Engineer: The target is a Cyanovirin-N domain-containing protein from Hypholoma sublateritium: MQLTTTFIAVFATAFAAFRGAEAQGFGVTCTNPVLSGSILTATCGNGHGGQTNSALDLNACVGLSGGNLVCQSNGDFLAHGCTGCSLIDVVISCDCPGFTFITLDECVTNDFGLLTCS

The starting binder is a nanobody, numbered sequentially along its chain: QVQLQESGGGVVGPGGSLRLACAFSGRISSRLIIAWFRQTPGEERDFVAAISLRNGQTSYGDFVEGRFTITRDNAKNTVNLQMNFLKPEDTADYYCAALQRLGPGERTPYWGQGTQVTVSS

Backbone model:
Amino acid sequence: MQLTTTFIAVFATAFAAFRGAEAQGFGVTCTNPVLSGSILTATCGNGHGGQTNSALDLNACVGLSGGNLVCQSNGDFLAHGCTGCSLIDVVISCDCPGFTFITLDECVTNDFGLLTCS
Amino acid sequence: QVQLQESGGGVVGPGGSLRLACAFSGRISSRLIIAWFRQTPGEERDFVAAISLRNGQTSYGDFVEGRFTITRDNAKNTVNLQMNFLKPEDTADYYCAALQRLGPGERTPYWGQGTQVTVSS
């Protein structure tokens, strides 16, 4: 007996059709962002009058290019030597090994209550 | 573009206090962060403190150890760094920086010209 769970992709496609008018950075509709290691957590509005606590591994969204933090799919910024990362508001900063920062609204969006890479 | 002007540097004895100010003007993001860095000759700039102009959230470098306080004066568009219990190792050029990116290709951070702090032994 083989359990196949590919039906999630169908539902994600349906929800994507409702997202198009609200593609803004997560900081517009999320509160209380916290960084722990590479994990961003926040409380995000779900588009239906409620809120969702969501977590996202920023290694999936953030990389390093020319000594600068950049939005990059599977960028693995911590594997490129970034240390001492902190979050103020929606801005992450690290030593990589020089000081660099990026505004996470450029890399992260709120998808109906879920933090996702842009 | 943002413009930054630091002031308040000077000479003080060990254990003394100084208050630095960073006046900012020009094009500013609602997400602007004002930060202080310091630099001694031959070294890279060290993070001192930062404050978000959107929500007032602050962060401090580990070496601060509760001795410095960053605050915002909304009425004067300034960010202040109160430095207490100064030690000779706090001697450095202190730079205000604006952490924002208003458009593609913008050079960041924006740096002020610096103000010298000297703690004489």

Analyst: All structures and outcomes here are model predictions, and none has been checked by experiment.

Engineer: Binder S52, in CDR2, hydrogen-bonds to target D89. I claim S52R and the starting design have about equal predicted affinity. True or false?

Analyst: False: the mutant is predicted to bind far worse, with no reliable pose. Arginine could pair with aspartate in principle, but it probably needs more room than this serine's position offers.

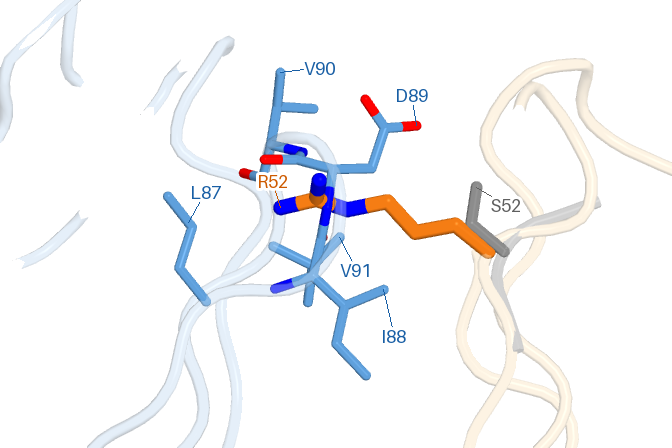
S52R near target I88, D89 and V90, with the old side chain gray, the new one orange and target residues blue. The close-ups each come from a single predicted structure, whose polar contacts are dashed; the text counts only contacts that most of the models share.

Engineer: In CDR3, R107 has no stable target contact, while T108 rests against target F101. Is R107H/T108H tolerated without loss of predicted affinity?

Analyst: Yes, and it even improves. H107 lies against target N68, H108 grazes target N68, F99 and F101, and binder N55 gains a hydrogen bond to target D89. Compact rings may suit this partly aromatic surface, though neither mutation can take the credit alone. This mutant becomes the template, the best design so far, on which further mutations are made.

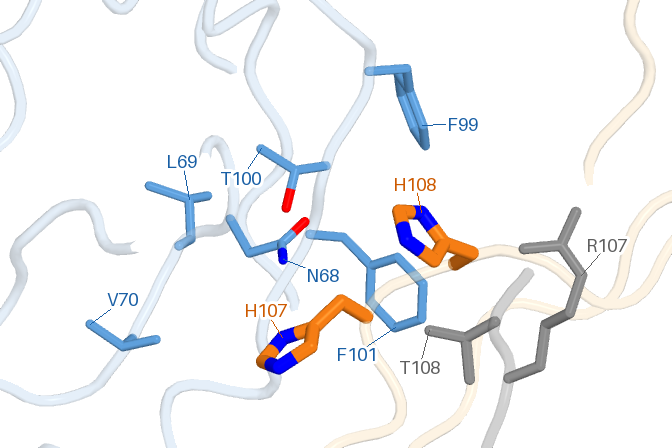
R107H/T108H near target N68, F99 and F101.

Engineer: G105, also in CDR3, makes no lasting contact with the target. What happens to predicted affinity with G105N?

Analyst: It falls, so the template stays. The asparagine finds no partner either, and the contacts don't explain the loss.

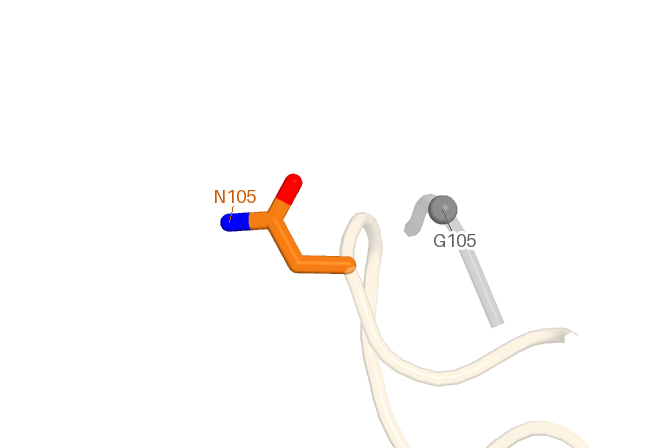
G105N, with no target residue close enough to show.

Engineer: Binder H108 only brushes target N68, F99 and F101. Is the H108Q mutant a weaker or stronger partner in the model?

Analyst: Stronger, it appears. Q108 merely grazes target F101, but the pose shifts. Binder R31 moves its salt bridge from target D105 to D89, framework F47 settles against target F99, and binder S59 hydrogen-bonds to target S86. Binder S52 and N55 lose their hydrogen bonds to D89. The flexible glutamine may help indirectly, by letting the nanobody seat differently. H108Q joins the template.

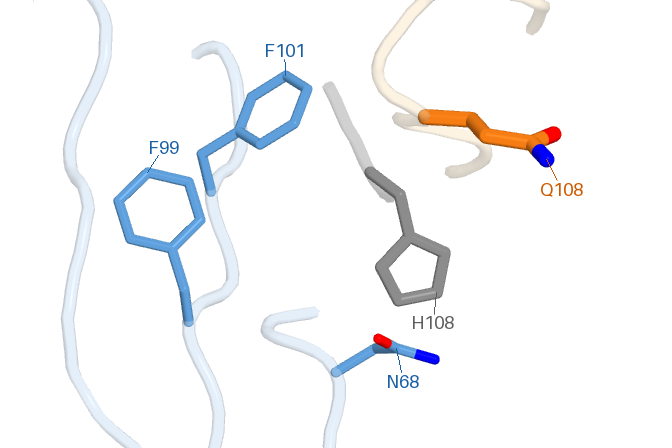
H108Q near target N68, F99 and F101.

Engineer: CDR3's P109 sits against target F101. Does P109K improve predicted affinity?

Analyst: No, it drops sharply, and the model finds no convincing pose. Proline offers the phenyl ring a nonpolar surface and stiffens the loop, and a flexible, charged lysine probably serves neither purpose well. We keep the template.

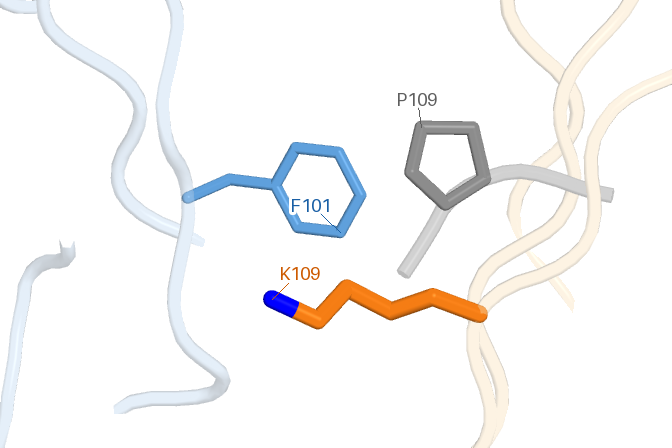
P109K beside target F101.

Engineer: Binder S52 now just skims target I88 and D89, while R101 in CDR3 lies against target E106 and forms a salt bridge with it. Would you agree that S52N/R101W leaves predicted affinity about equal?

Analyst: No, the mutant is modelled as far weaker and has no dependable pose. Tryptophan cannot replace the charge pairing, and asparagine may crowd position 52, as arginine perhaps did. Either could be responsible, and both are dropped.

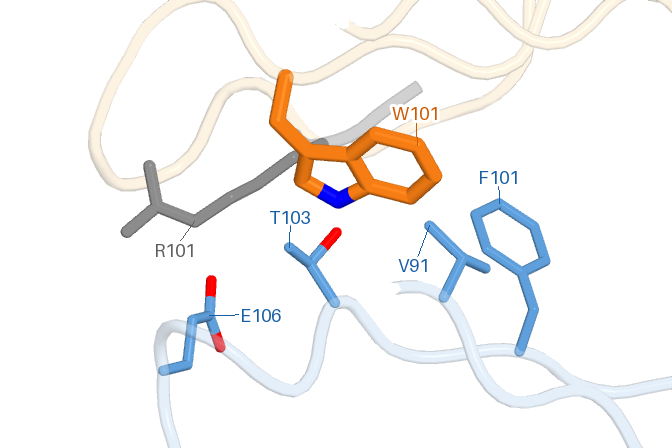
R101W near target V91, F101, T103 and E106.

Engineer: In the current template, the backbone of binder G105 hydrogen-bonds to target E106. Is G105N tolerated in this setting?

Analyst: No, predicted affinity is lost again, and the template stands. N105 holds no steady contact, and binder R31 picks up a salt bridge with target D105. The missing backbone bond is an incomplete explanation at best, since asparagine also hurt before that bond existed.

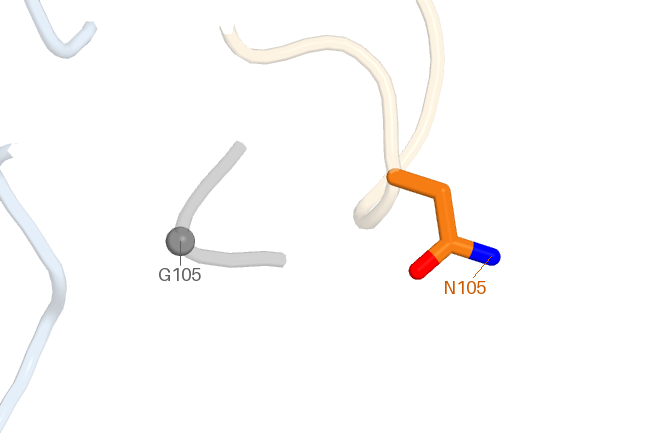
G105N, with no target residue within drawing range.

Engineer: R31 in CDR1 forms a salt bridge with target D89, leans on V90 and hydrogen-bonds to the G27 backbone. Binder H107 now lies along target F101, I102 and T103, hydrogen-bonding to T103's backbone and side chain. What does R31D/H107R do to modelled affinity?

Analyst: It falls steeply, and no trustworthy pose remains. Aspartate at 31 would face like charges, and arginine may not reproduce the histidine's close fit along the strand. The two effects can't be separated, and the template is unchanged.

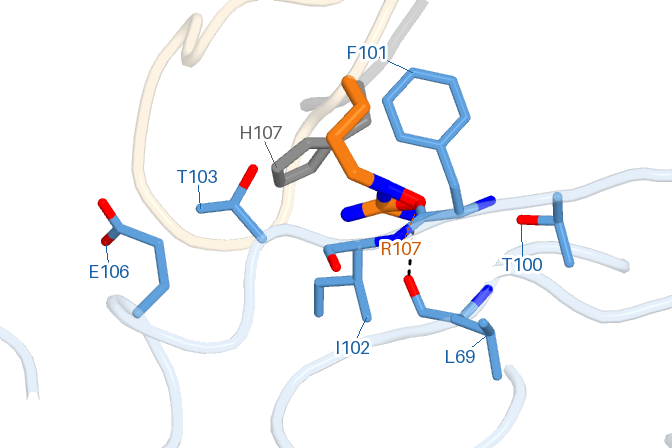
H107R near target F101, I102, T103 and E106.

Engineer: Take R31 again, with those same contacts, and CDR2's Q57, which hydrogen-bonds to the backbone of target D89. Is R31K/Q57K predicted to be weaker or stronger?

Analyst: Weaker, so it isn't kept. K31 pairs with target D105 instead, and K57 hardly reaches target I88 and D89. Binder S52 and N55 regain their bonds to D89, and Q108 gains one to target N68. But binder F47 leaves target F99, and binder S59 and G105 lose their hydrogen bonds. Positive charge alone may be insufficient at 31, although Q57K could equally be the cause.

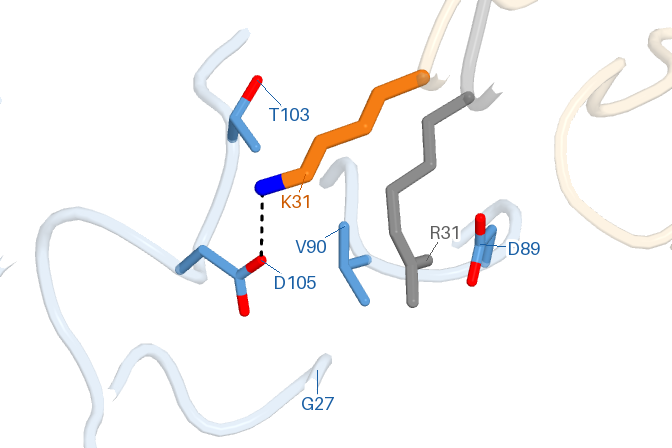
R31K near target G27, D89, V90 and D105.

Engineer: S59 in CDR2 hydrogen-bonds to target S86 and touches I88. L99 in CDR3 nestles against target F99 and F101. Does S59E/L99M raise predicted affinity?

Analyst: No, it holds about steady, and the template remains. M99 keeps both aromatic contacts, while E59 only grazes target I88. The pose shifts: binder R31 trades target D89 for D105, binder S52 engages D89, and binder F47 and G105 lose their contacts with target F99 and E106. The gains and losses may roughly cancel.

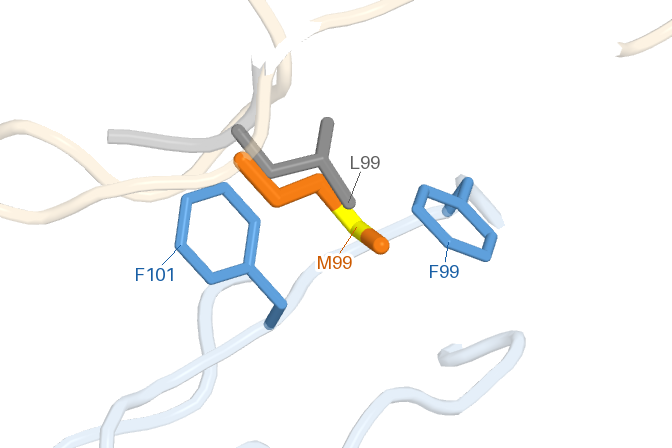
L99M beside target F99 and F101.

Engineer: A50 in CDR2 scarcely reaches target I88. My claim is that A50M and the template are predicted to bind about equally.

Analyst: The prediction disagrees: the mutant binds better. M50 packs against I88, and binder Q57 now does too. The longer nonpolar side chain probably fills space that alanine left open over the isoleucine. A50M is carried into the template.

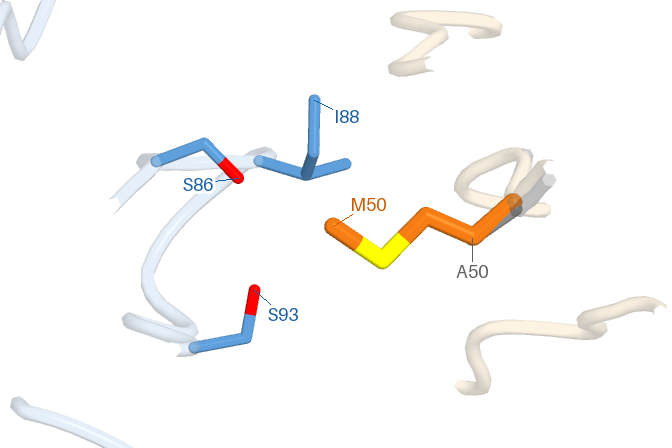
A50M near target S86, I88 and S93.

Engineer: Binder L99 still sits against target F99 and F101. Is L99M tolerated on its own?

Analyst: No, predicted affinity declines, so leucine stays. Methionine touches both rings, but binder H107 loses a hydrogen bond to target T103. A different shape here may disturb the rest of CDR3. The earlier neutral result included S59E and lacked M50, so the cost may depend on context.

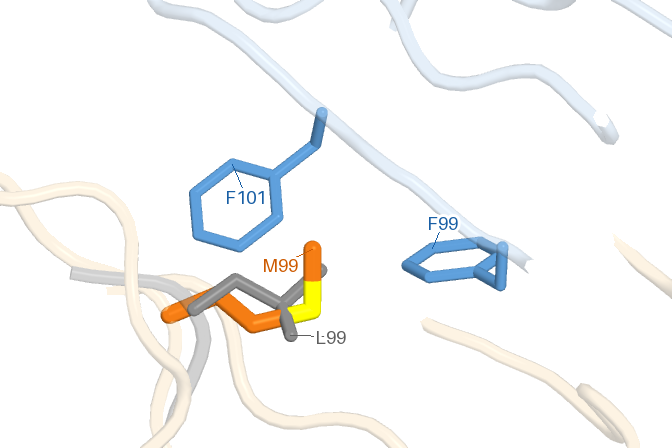
L99M with target F99 and F101.

Engineer: What happens to computed affinity if that leucine between the two target rings is changed by L99F?

Analyst: It falls a long way, with no credible pose, and the mutant is set aside. Aromatic rings often pack well together, but a bulky, rigid one probably doesn't fit this space.

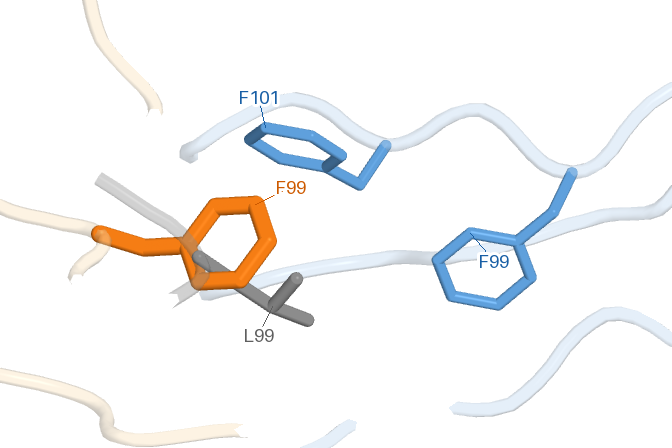
L99F next to target F99 and F101.

Engineer: R54 in CDR2 lies against target D89 and forms a salt bridge with it. Is R54Y a weaker or stronger partner?

Analyst: Apparently neither, by the prediction, so R54 stays. Tyrosine keeps the packing on D89 without the salt bridge. That charge pair seems dispensable, perhaps because binder R31 also pairs with D89.

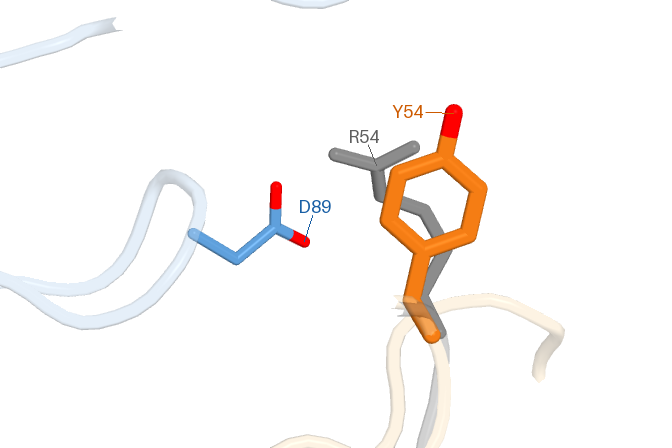
R54Y beside target D89.

Engineer: Binder R31 pairs with target D89 and leans on V90, while Q100 in CDR3 just brushes target F101. Does R31S/Q100N improve modelled affinity?

Analyst: No, it drops, and the template holds. S31 has no stable contact, and N100 still only brushes F101. Binder S52 gains a hydrogen bond to D89, but R54 no longer packs there, and binder H107 loses both bonds to target T103. Serine's lack of reach and charge is a plausible cause, though Q100N may contribute.

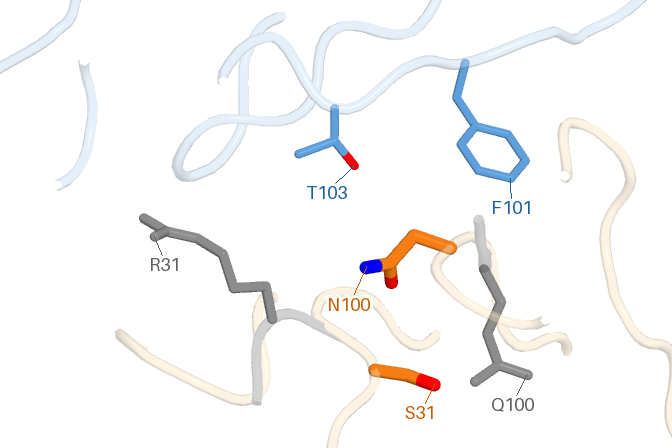
R31S/Q100N near target F101 and T103.

Engineer: Back to binder L99 and its contacts with target F99 and F101. True or false: L99V is predicted to bind about as well as the template.

Analyst: False; it is computed to bind much worse and isn't kept. Valine reaches only F101, and the pose shifts. Binder M50 meets target F99 and binder R31 meets target G27, but the salt bridge from binder R101 to target E106 goes. So do binder S59's bond to target S86 and R54's packing on D89. Taken with methionine and phenylalanine, this suggests the site needs leucine's shape as well as its hydrophobicity.

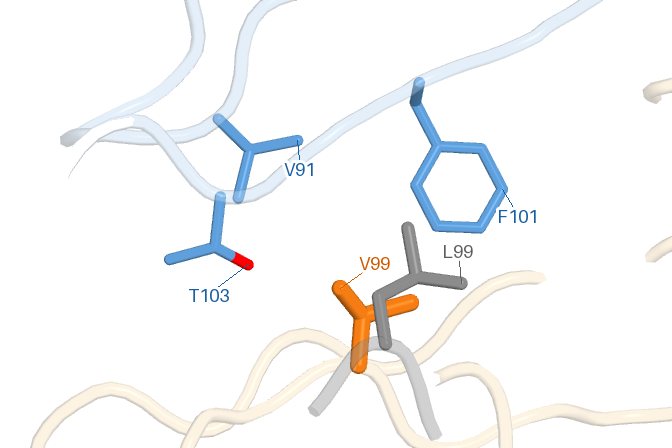
L99V near target V91, F101 and T103.

Engineer: G103 in CDR3 makes only glancing contact with target E106. Is G103I tolerated?

Analyst: Yes, with predicted affinity about unchanged. Isoleucine also just grazes E106, so its bulk probably points away from the interface. Without a gain, the template keeps glycine.

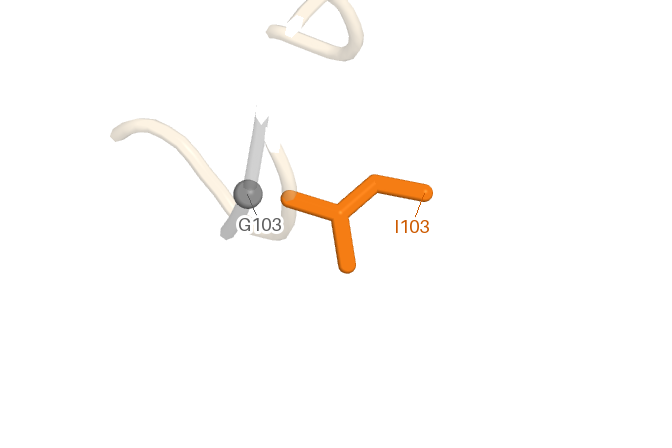
G103I, with no target residue near enough to appear.

Engineer: Binder G105 still has its backbone hydrogen bond to target E106. How does predicted affinity respond to G105D?

Analyst: It holds about level, and the template stays. The new aspartate makes no steady contact, and binder H107 loses its bond to the target T103 backbone. Neither that bond nor glycine's bond to E106 seems essential.

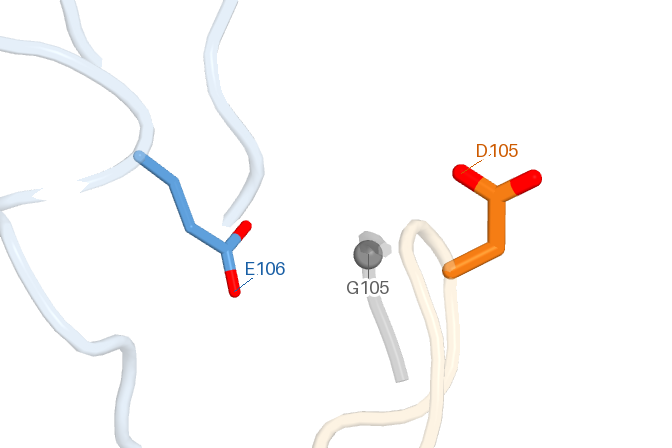
G105D near target E106.

Engineer: And G105L, replacing the same glycine bonded to target E106: weaker or stronger in the model?

Analyst: Neither, it seems, so it isn't adopted. Leucine skims target V70, the E106 bond goes, and binder H107 loses both hydrogen bonds to target T103. Position 105 evidently accepts some side chains, and the contacts don't reveal why asparagine fares worse.

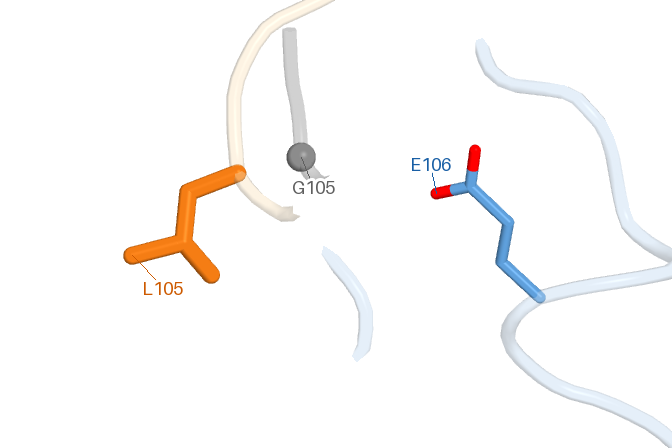
G105L near target E106.

Engineer: Which design comes out best overall?

Analyst: The one carrying A50M/R107H/T108Q, with position 108 reached by way of histidine. It is predicted to bind far better than the start, and its modelled interface is confident. Its sequence is: QVQLQESGGGVVGPGGSLRLACAFSGRISSRLIIAWFRQTPGEERDFVAMISLRNGQTSYGDFVEGRFTITRDNAKNTVNLQMNFLKPEDTADYYCAALQRLGPGEHQPYWGQGTQVTVSS

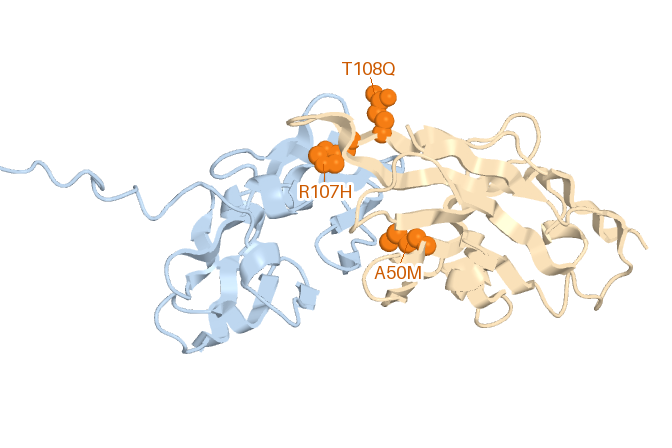
The final complex, with the target pale blue, the binder pale orange and side chains that differ from the start as orange spheres.

Engineer: So what does this target want from a binder?

Analyst: The predictions favor well-fitted nonpolar cover over two patches on its strands. Target F99 and F101 take leucine at binder 99 and proline at 109, with framework F37 and F47 against F99. Target I88 takes methionine at 50, supported by binder I33, Q57 and S59. Binder H107 lies along target F101 to T103, though its hydrogen bonds can be lost at little predicted cost, and glutamine is preferred to histidine at 108.

Around those patches, the predictions favor arginines at binder 31 and 101, facing target D89 and E106, although both were replaced only alongside other mutations. Position 54 accepts tyrosine, 103 isoleucine, and 105 aspartate or leucine, all without gain. The models argue against arginine at 52, lysine at 109, asparagine at 105, and exchanging leucine 99 for phenylalanine, valine or, on its own, methionine.